# Recognizing a strand and a helix on HypA with a nanobody

An exposed β-strand beside a helix poses a double chemical problem. A binder must meet backbone groups that would otherwise hydrogen-bond to water, while also fitting a mixture of nonpolar and charged side chains. Here the surface belonged to the hydrogenase maturation factor HypA from Chloroflexota, and the binder was a 126-residue nanobody. Every structure and every conclusion about binding below came from computational prediction, not from measurement.

Target sequence: MHELAVTQSILEIANRHASEAGATKVTGIYIKIGRLSSIVDDSVEFYWDIISQDTLSEGAKLHFDRVPARLHCLDCNTDFEMKDELAPCPHCGSINLKVISGDEFWLESIEIEKETGEPV

Starting nanobody: EVQLVESGGGLVQAGDSLRLSCTASGRTSSIHNTAWFRQAPGKEREFVSVIRLFNGRTDYADSVRGRFSISADSAKNTVYLQMNSLKPEDTAVYYCAVTTRLYLAPVSKEFFYDHWGQGTQVTVSS

Predicted complex (target, then binder):
Amino acid sequence: MHELAVTQSILEIANRHASEAGATKVTGIYIKIGRLSSIVDDSVEFYWDIISQDTLSEGAKLHFDRVPARLHCLDCNTDFEMKDELAPCPHCGSINLKVISGDEFWLESIEIEKETGEPV
Amino acid sequence: EVQLVESGGGLVQAGDSLRLSCTASGRTSSIHNTAWFRQAPGKEREFVSVIRLFNGRTDYADSVRGRFSISADSAKNTVYLQMNSLKPEDTAVYYCAVTTRLYLAPVSKEFFYDHWGQGTQVTVSS
């Protein structure tokens, strides 16, 4: 299960960083998804509800941000951004392209609570 | 909401020291990193130093490493930048800024910082 393995990795990373920072709870999870990634948000949320139980991250709100792909033209060495669909290099029209980024998925940041952060 | 006030700027001679202060108010429990940036006339704003408040870890731009020191006094919600051996090229408006999310990567870029002070002028004459 592609989304389960990814969701487990995010949960482990979030809980580890939250614990190191002295958190009592993780309230938000901020995830970047490359435009070329096959990861489905709803599948991640489904698995999160199951696997996060009894962890610091139980009940955390998931935030997904799709980011444009970044490409390198191998013919003219121009870097450029592709938002919606694959297109030739805008500078020279080449299709000889390398993906720099935009097919990955990662945890960017978390929101946490600490014991003393909740005054009366 | 987090509010930041810088102080301690001024006119000094090359080789002098200054200490800048950044005092936070409001929802200070949400602050994870406090950083200093600076902007010289006609230049882009650049990273100077950062402290991660929960563990005290610090980092510095190469241009100031060994001369500047960042520290925090959590009781006063204040972060200090001690600037020693000042040079004319250190002349800039110095800004403090904070992150209110816990980022997993190093936070040396402006876009990580969601609250900024108004800035304080530091001028180093030769």

Residues are numbered sequentially along each chain, not by an antibody scheme. In the starting model, the binder's CDR3 loop ran along a target strand from Arg101 to Leu104, while His32 of CDR1 touched the same strand and Phe54 of CDR2 met the helix. Each round made substitutions in the current lead, the best binder so far, and was compared with it.

## Round 1: Ala105 to Pro, Phe111 to Tyr

Assuming the binder acquired Ala105 to Pro and Phe111 to Tyr, the complex was predicted to be much less stable. Neither CDR3 residue had touched the target steadily, yet the variant could not be placed with confidence, so contacts did not explain the loss. Proline restricts the backbone and may have distorted the loop. Both substitutions were dropped.

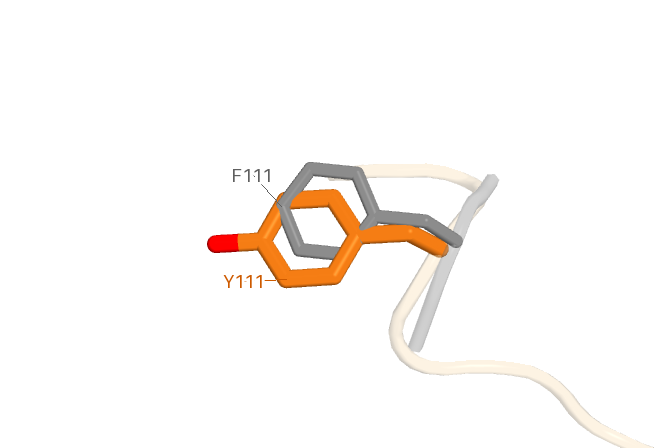
Phe111 to Tyr on the earlier pose, with the old side chain gray, the new one orange and no target residue (blue in these close-ups) near enough to draw. These views use one predicted model apiece and draw its polar contacts as dashes; some don't hold up in repeat predictions, and the text doesn't count them.

## Round 2: Leu102 to Val, Tyr103 to Asn

The model's output for Leu102 to Val with Tyr103 to Asn was severely impaired binding, with no reliable pose. Leu102 had packed against the target's Ile110 and shared a backbone hydrogen bond with it, while Tyr103 had lain on the target's Glu108 and Ser109. Both replacements were smaller and plausibly covered less of the strand. The starting design remained the current lead.

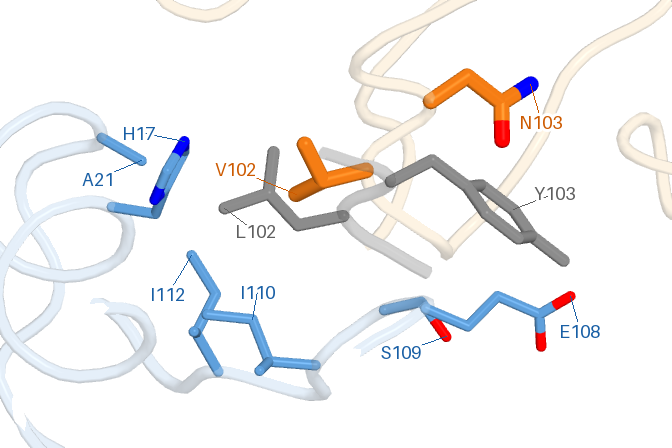
Leu102 to Val and Tyr103 to Asn on the earlier pose, with target residues including Glu108, Ser109 and Ile110.

## Round 3: His32 to Pro, Leu102 to Gly

In this binder, His32 to Pro with Leu102 to Gly was predicted to reduce binding sharply. His32 had rested on the target's Ile112 and Leu102 on its Ile110, but no credible arrangement emerged afterward. Glycine offers no side chain for packing and loosens the backbone, while proline could have reshaped CDR1. Neither was kept.

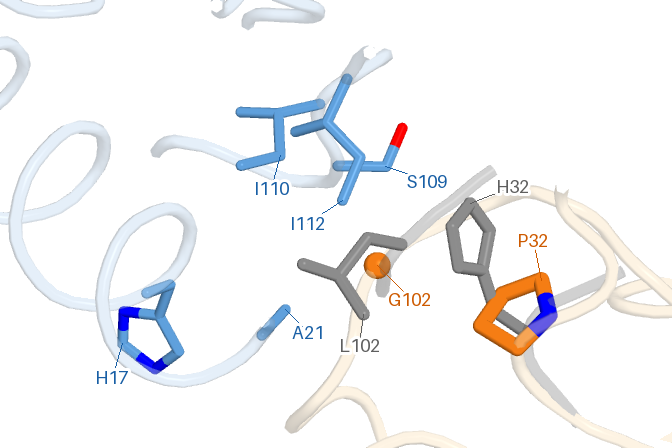
Leu102 to Gly and His32 to Pro on the earlier pose, near the target's Ile110 and Ile112.

## Round 4: Leu102 to Ala, Phe111 to Glu

The computed outcome of Leu102 to Ala and Phe111 to Glu for engagement of the target was a large loss. The binder's position became uncertain, and the pair was discarded. Alanine can still make backbone hydrogen bonds, but its methyl group probably could not replace leucine against the target's Ile110. The binder's Phe111 had no steady target contact, so any effect of the new charge may have been indirect.

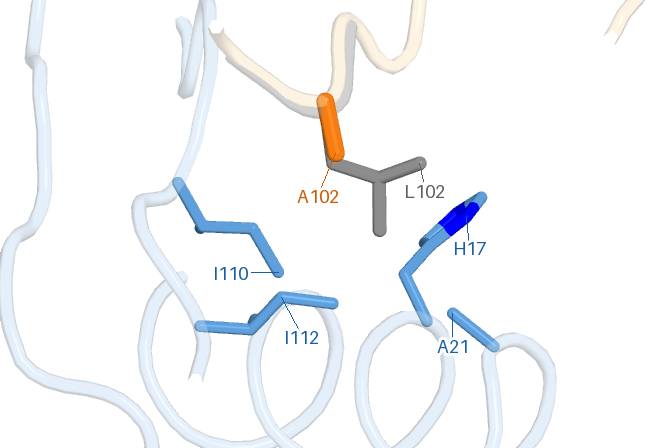
Leu102 to Ala, with the target's His17, Ala21, Ile110 and Ile112.

## Round 5: Leu102 to Ile, Tyr103 to Asp

With Leu102 to Ile and Tyr103 to Asp, the complex was expected to be far less stable. No dependable pose was found, and the current lead stood. Isoleucine preserved the size and nonpolar character of the residue facing the target's Ile110. Aspartate, however, replaced an aromatic ring with a negative charge beside the target's Glu108, making it the likelier cause.

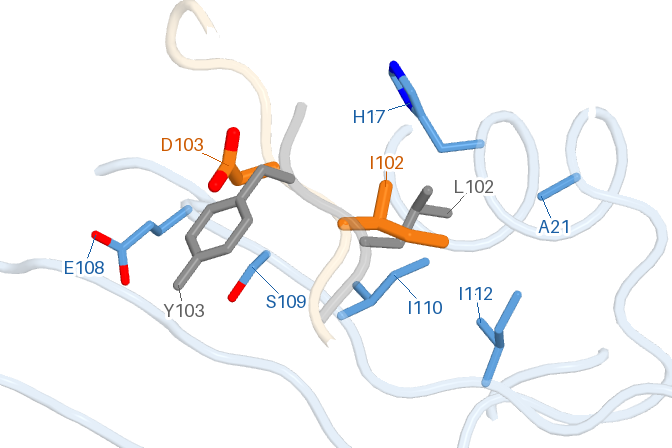
Leu102 to Ile and Tyr103 to Asp on the earlier pose, near the target's Glu108, Ser109 and Ile110.

## Round 6: Arg101 to His, Leu104 to Ile

For Arg101 to His with Leu104 to Ile, the model indicated greatly impaired binding and gave no trustworthy placement. Arg101 had packed on the target's Tyr30 and Glu111 and hydrogen-bonded to its Ser109. Leu104 had packed on the target's His17 and Leu107, pairing backbones with its Glu108. Histidine lacks arginine's reach, and isoleucine branches closer to the backbone than leucine, so either could have spoiled the fit. Both were rejected.

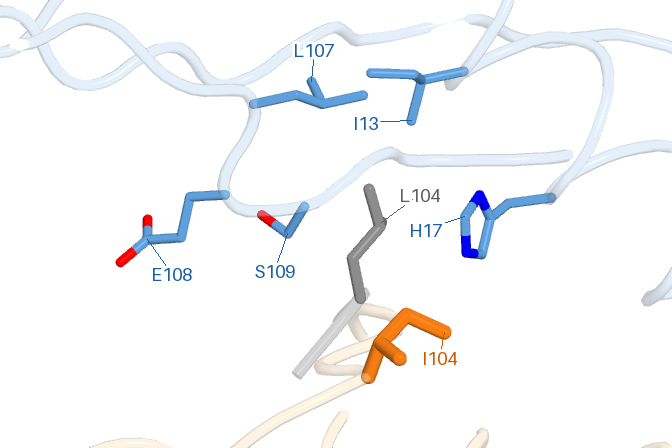
Leu104 to Ile on the earlier pose, near the target's Ile13, His17, Leu107 and Glu108.

## Round 7: Arg101 to Pro, Phe112 to Tyr

Arg101 to Pro together with Phe112 to Tyr greatly reduced predicted binding, leaving the pose unresolved. Proline could not reproduce arginine's side-chain hydrogen bonding or its long reach across the target's Tyr30 and Glu111. The binder's Phe112 had made no lasting target contact and gained only a hydroxyl, so suspicion fell mainly on proline. The pair was set aside.

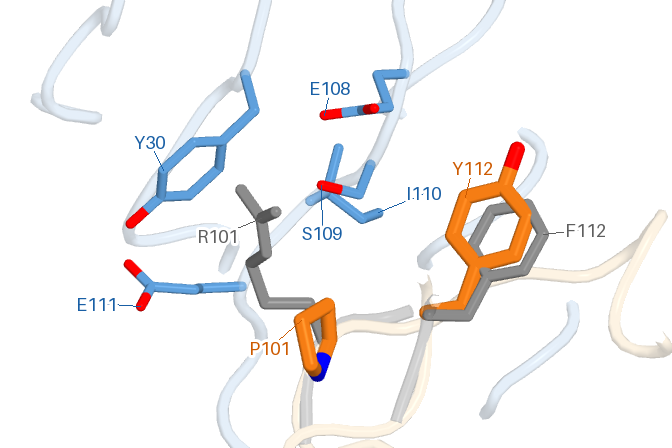
Arg101 to Pro and Phe112 to Tyr on the earlier pose, with target residues including Tyr30, Ser109 and Glu111.

## Round 8: Arg101 to Thr, Tyr103 to Ser

The predicted result of Arg101 to Thr and Tyr103 to Ser was a heavy loss of engagement, without a convincing complex. The original side chains had together covered the target's Tyr30, Glu108, Ser109 and Glu111. Small hydroxyl-bearing residues remained polar but presumably could not span that surface. The current lead was unchanged.

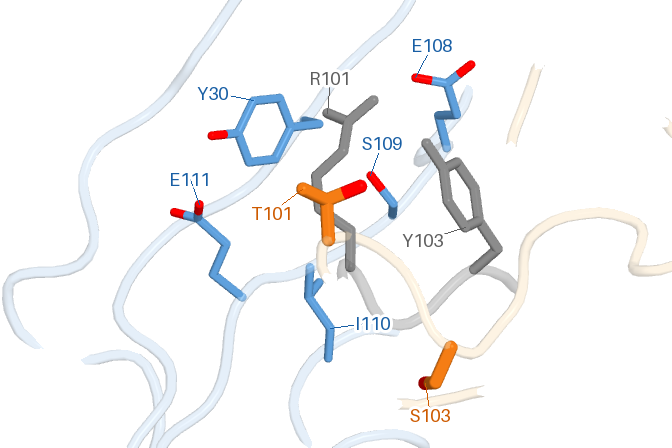
Arg101 to Thr and Tyr103 to Ser on the earlier pose, near the target's Tyr30, Glu108, Ser109 and Glu111.

## Round 9: Arg101 to Tyr, Leu104 to Asn

Given Arg101 to Tyr and Leu104 to Asn, the modelled complex was much less stable and had no well-defined geometry. Tyrosine supplied bulk near the target's Tyr30 but no positive charge to complement its Glu111. Asparagine put a short polar amide where leucine had met the target's His17 and Leu107, probably a poor exchange. Neither went forward.

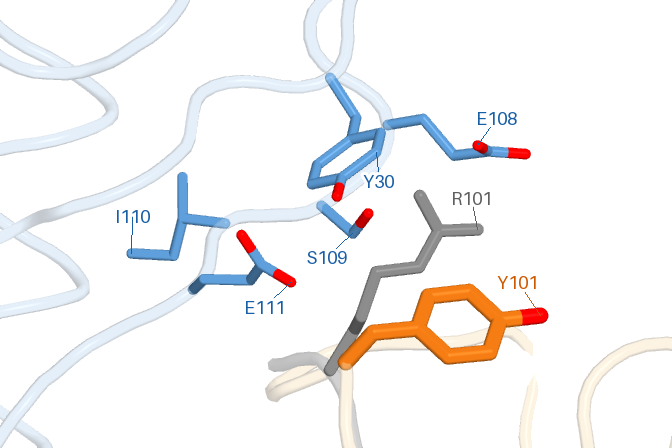
Arg101 to Tyr on the earlier pose, near the target's Tyr30, Ser109 and Glu111.

## Round 10: Arg101 to Trp, Leu102 to Thr

The model returned strongly impaired binding for Arg101 to Trp with Leu102 to Thr, and could not settle on a pose. A rigid indole may have been unable to follow arginine's path to the target's Ser109. Threonine meanwhile offered less hydrocarbon to the target's Ile110. The variant was dropped.

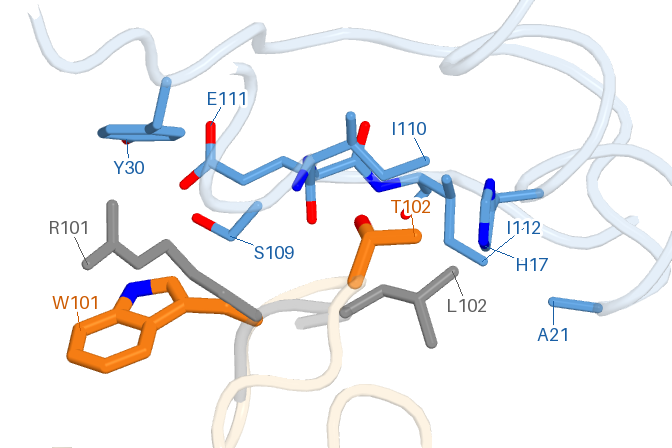
Arg101 to Trp and Leu102 to Thr on the earlier pose, near the target's Tyr30, Ser109, Ile110 and Glu111.

## Round 11: Arg101 to Ile, Leu104 to Thr

In this nanobody, Arg101 to Ile with Leu104 to Thr was computed to weaken binding greatly. Again no reliable pose appeared, and the starting design stayed in place. Isoleucine had no side-chain donor for the target's Ser109, and threonine was shorter and more polar than the leucine that had reached the target's His17 and Leu107. Either deficit could have contributed.

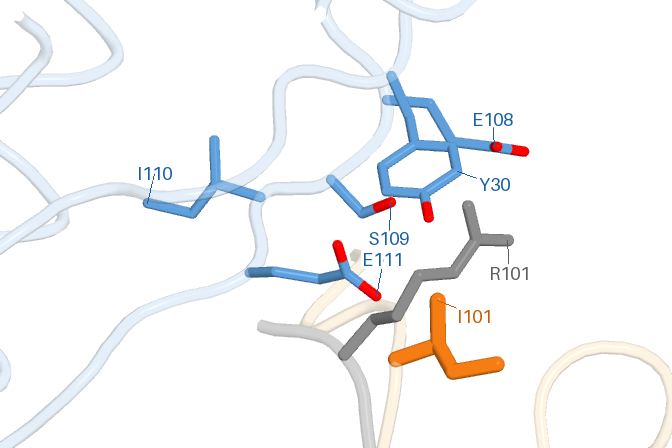
Arg101 to Ile on the earlier pose, near the target's Tyr30, Ser109 and Glu111.

## Round 12: Ser29 to Val, Phe54 to Tyr

The computed outcome of Ser29 to Val and Phe54 to Tyr for engagement of the target was an improvement, and this variant became the current lead. In CDR1, Ser29 had grazed the target's Gly117, whereas Val29 brushed its Lys114. Tyr54 packed on the target's Glu20 and Ala21, as phenylalanine had. A ring with a hydroxyl may suit this partly charged helix surface, but the nearly unchanged contacts did not explain the gain.

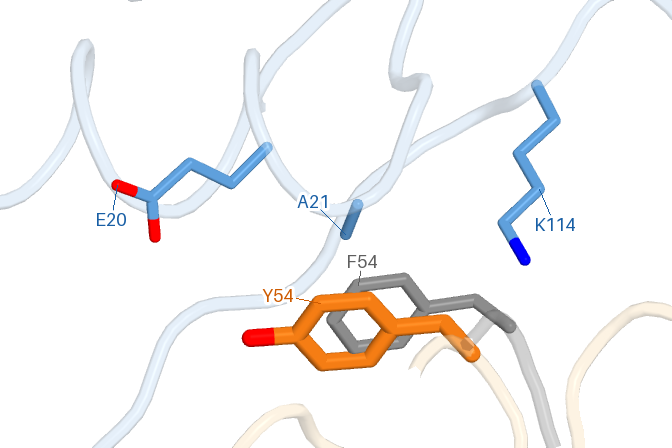
Phe54 to Tyr, with the target's Glu20, Ala21 and Lys114.

## Round 13: His32 to Met, Leu102 to Ile

Once the binder acquired His32 to Met and Leu102 to Ile, the complex was predicted to be more stable, and both were carried forward. Met32 retained histidine's contact with the target's Ile112. In the preceding lead, Leu102 had packed on the target's His17 and Ile110. Ile102 instead met Ile110 and Ile112, preserving the backbone hydrogen bond to Ile110. Elsewhere, Tyr54 lost its contact with the target's Glu20.

The two nonpolar side chains thus converged on the target's Ile112, plausibly forming a better hydrophobic cluster, although neither could be credited alone. That isoleucine was accommodated here also strengthened the suspicion against Asp103 in round 5.

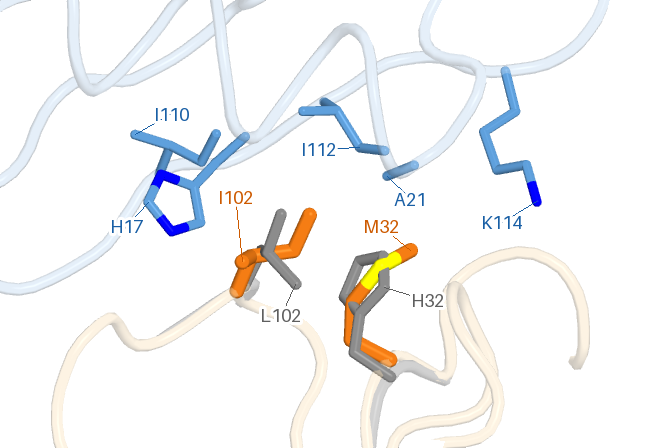
Leu102 to Ile and His32 to Met, with target residues including His17, Ile110 and Ile112.

## Round 14: Arg27 to Trp, Leu104 to Gln

The model's output for Arg27 to Trp with Leu104 to Gln was badly impaired binding, with no credible placement. Arg27 in CDR1 had lacked a steady target contact, whereas Leu104 had by now packed against the target's Ile13 as well as His17 and Leu107. Burying glutamine's amide in this largely nonpolar recess would probably have cost hydration without adequate return. Neither substitution was retained.

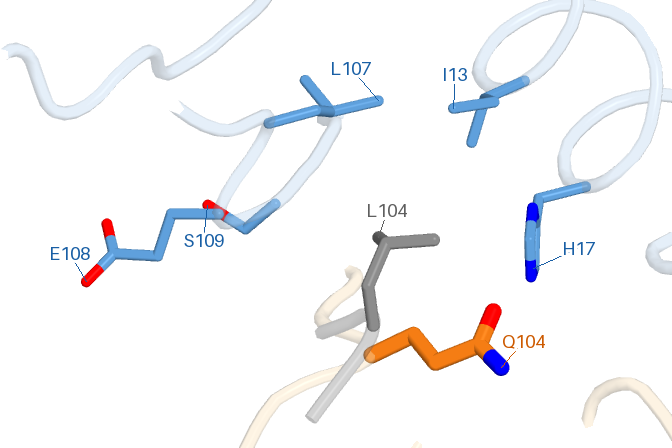
Leu104 to Gln on the earlier pose, near the target's Ile13, His17 and Leu107.

## Round 15: Leu53 to Asn, Leu104 to Met

In this binder, Leu53 to Asn with Leu104 to Met boosted predicted binding, and the variant became the current lead. Position 53 in CDR2 made no steady target contact before or after. Met104 kept the packing on the target's His17 and Leu107 and the backbone hydrogen bond to its Glu108, but gave up its Ile13.

Methionine resembles glutamine in length and flexibility but is nonpolar, which may be why it was accommodated. The contacts did not account for the gain itself, and Asn53 may have contributed indirectly.

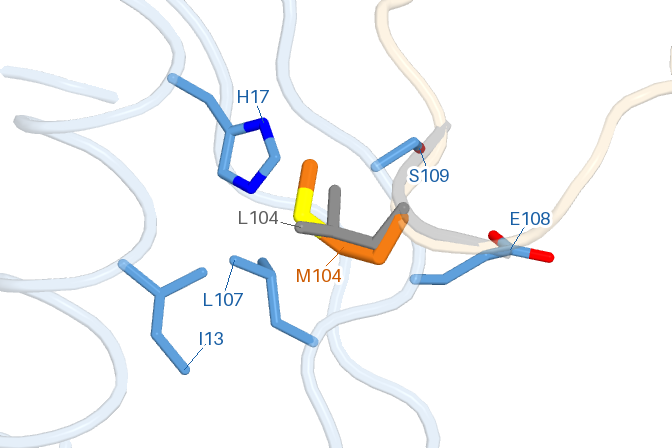
Leu104 to Met, with target residues including Ile13, His17, Leu107 and Glu108.

## Round 16: Arg101 to Lys, Ile102 to Gly

The predicted effect of Arg101 to Lys and Ile102 to Gly on engagement was a large loss, and the pose became indeterminate. Lysine kept the charge but lacked the flat guanidinium group of the arginine that had lain across the target's Tyr30, Ser109 and Glu111. Glycine removed the side chain that had met the target's Ile110 and Ile112. That alone might have sufficed, so lysine's suitability remained open. The current lead held.

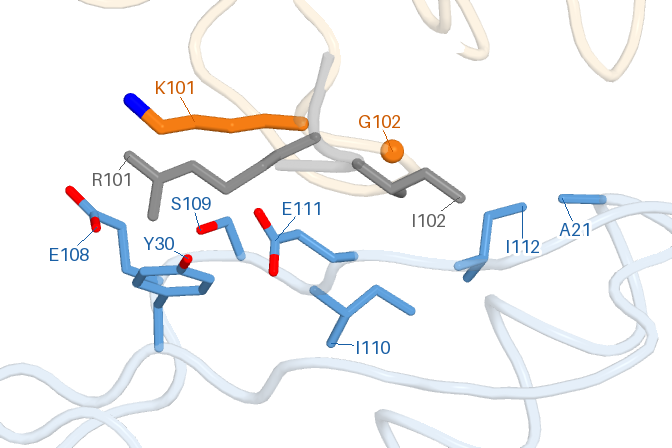
Arg101 to Lys and Ile102 to Gly on the earlier pose, near the target's Tyr30, Ile110, Glu111 and Ile112.

## Round 17: Arg101 to Gly, Tyr103 to Thr

Assuming Arg101 to Gly and Tyr103 to Thr, the complex was computed to be far less stable, and it could not be modelled reliably. As in round 8, two large side chains gave way to small ones. This presumably uncovered the target's Tyr30, Glu108, Ser109 and Glu111 and removed the hydrogen bond to Ser109. Both were discarded.

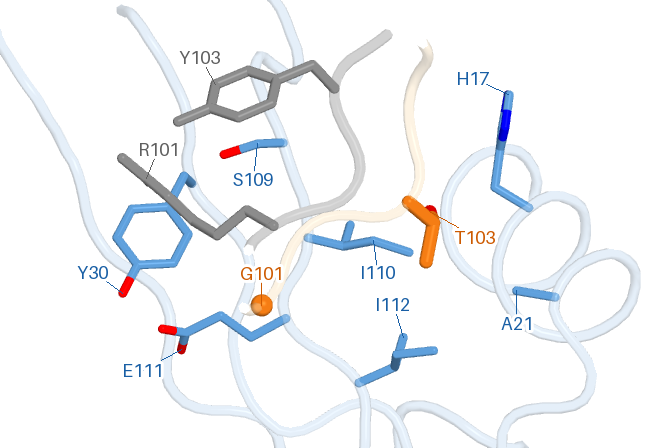
Arg101 to Gly and Tyr103 to Thr on the earlier pose, near the target's Tyr30, Ser109 and Glu111.

## Round 18: Tyr54 to Phe, Ile102 to Ala

For Tyr54 to Phe with Ile102 to Ala, the model gave severely impaired binding and no dependable pose, so neither was kept. Tyr54 had rested on the target's Ala21, a contact that phenylalanine had also made in the starting design. The likelier cause was therefore alanine, probably too small to bridge the target's Ile110 and Ile112.

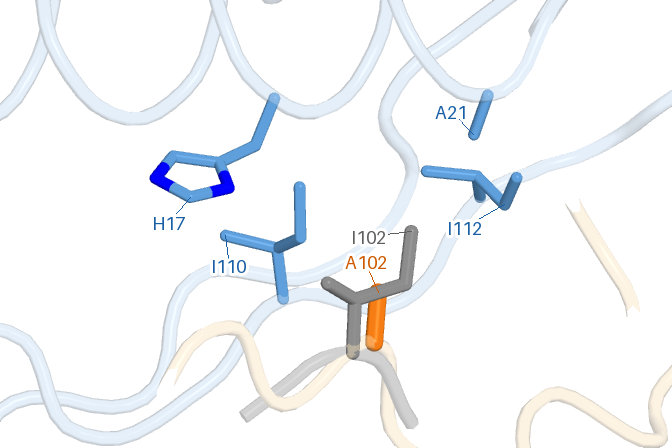
Ile102 to Ala on the earlier pose, with the target's His17, Ala21, Ile110 and Ile112.

## What the target asked of a binder

The best design came from round 15 and carried Val29, Met32, Asn53, Tyr54, Ile102 and Met104. It was predicted to bind far better than the starting nanobody, although its modelled interface was only moderately confident.

Final nanobody: EVQLVESGGGLVQAGDSLRLSCTASGRTVSIMNTAWFRQAPGKEREFVSVIRNYNGRTDYADSVRGRFSISADSAKNTVYLQMNSLKPEDTAVYYCAVTTRIYMAPVSKEFFYDHWGQGTQVTVSS

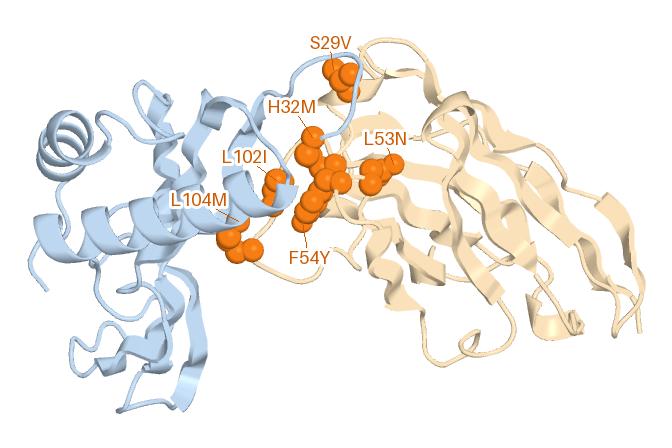
The whole final complex, with the target pale blue, the binder pale orange and the side chains that differ from the start as orange spheres.

Because substitutions always came in pairs, the preferences of individual positions are inferences. The predictions favored a CDR3 whose residues 102 and 104 paired backbones with the target's Ile110 and Glu108. At 102 they favored a full-sized aliphatic side chain, isoleucine or leucine, against the target's Ile110. The best design used isoleucine alongside Met32, both covering the target's Ile112. At 104 they favored methionine or leucine, nonpolar and unbranched at the β-carbon, against the target's His17 and Leu107.

On the strand's more polar face, they favored Arg101 across the target's Tyr30, Ser109 and Glu111, and Tyr103 over its Glu108 and Ser109. Every variant that replaced either fared far worse. An aromatic ring at binder position 54, tyrosine in the best design, covered the target's Ala21. The predictions argued against small or polar residues at 102 and 104, small or acidic residues at 103, and proline within or beside the contacting loop segments.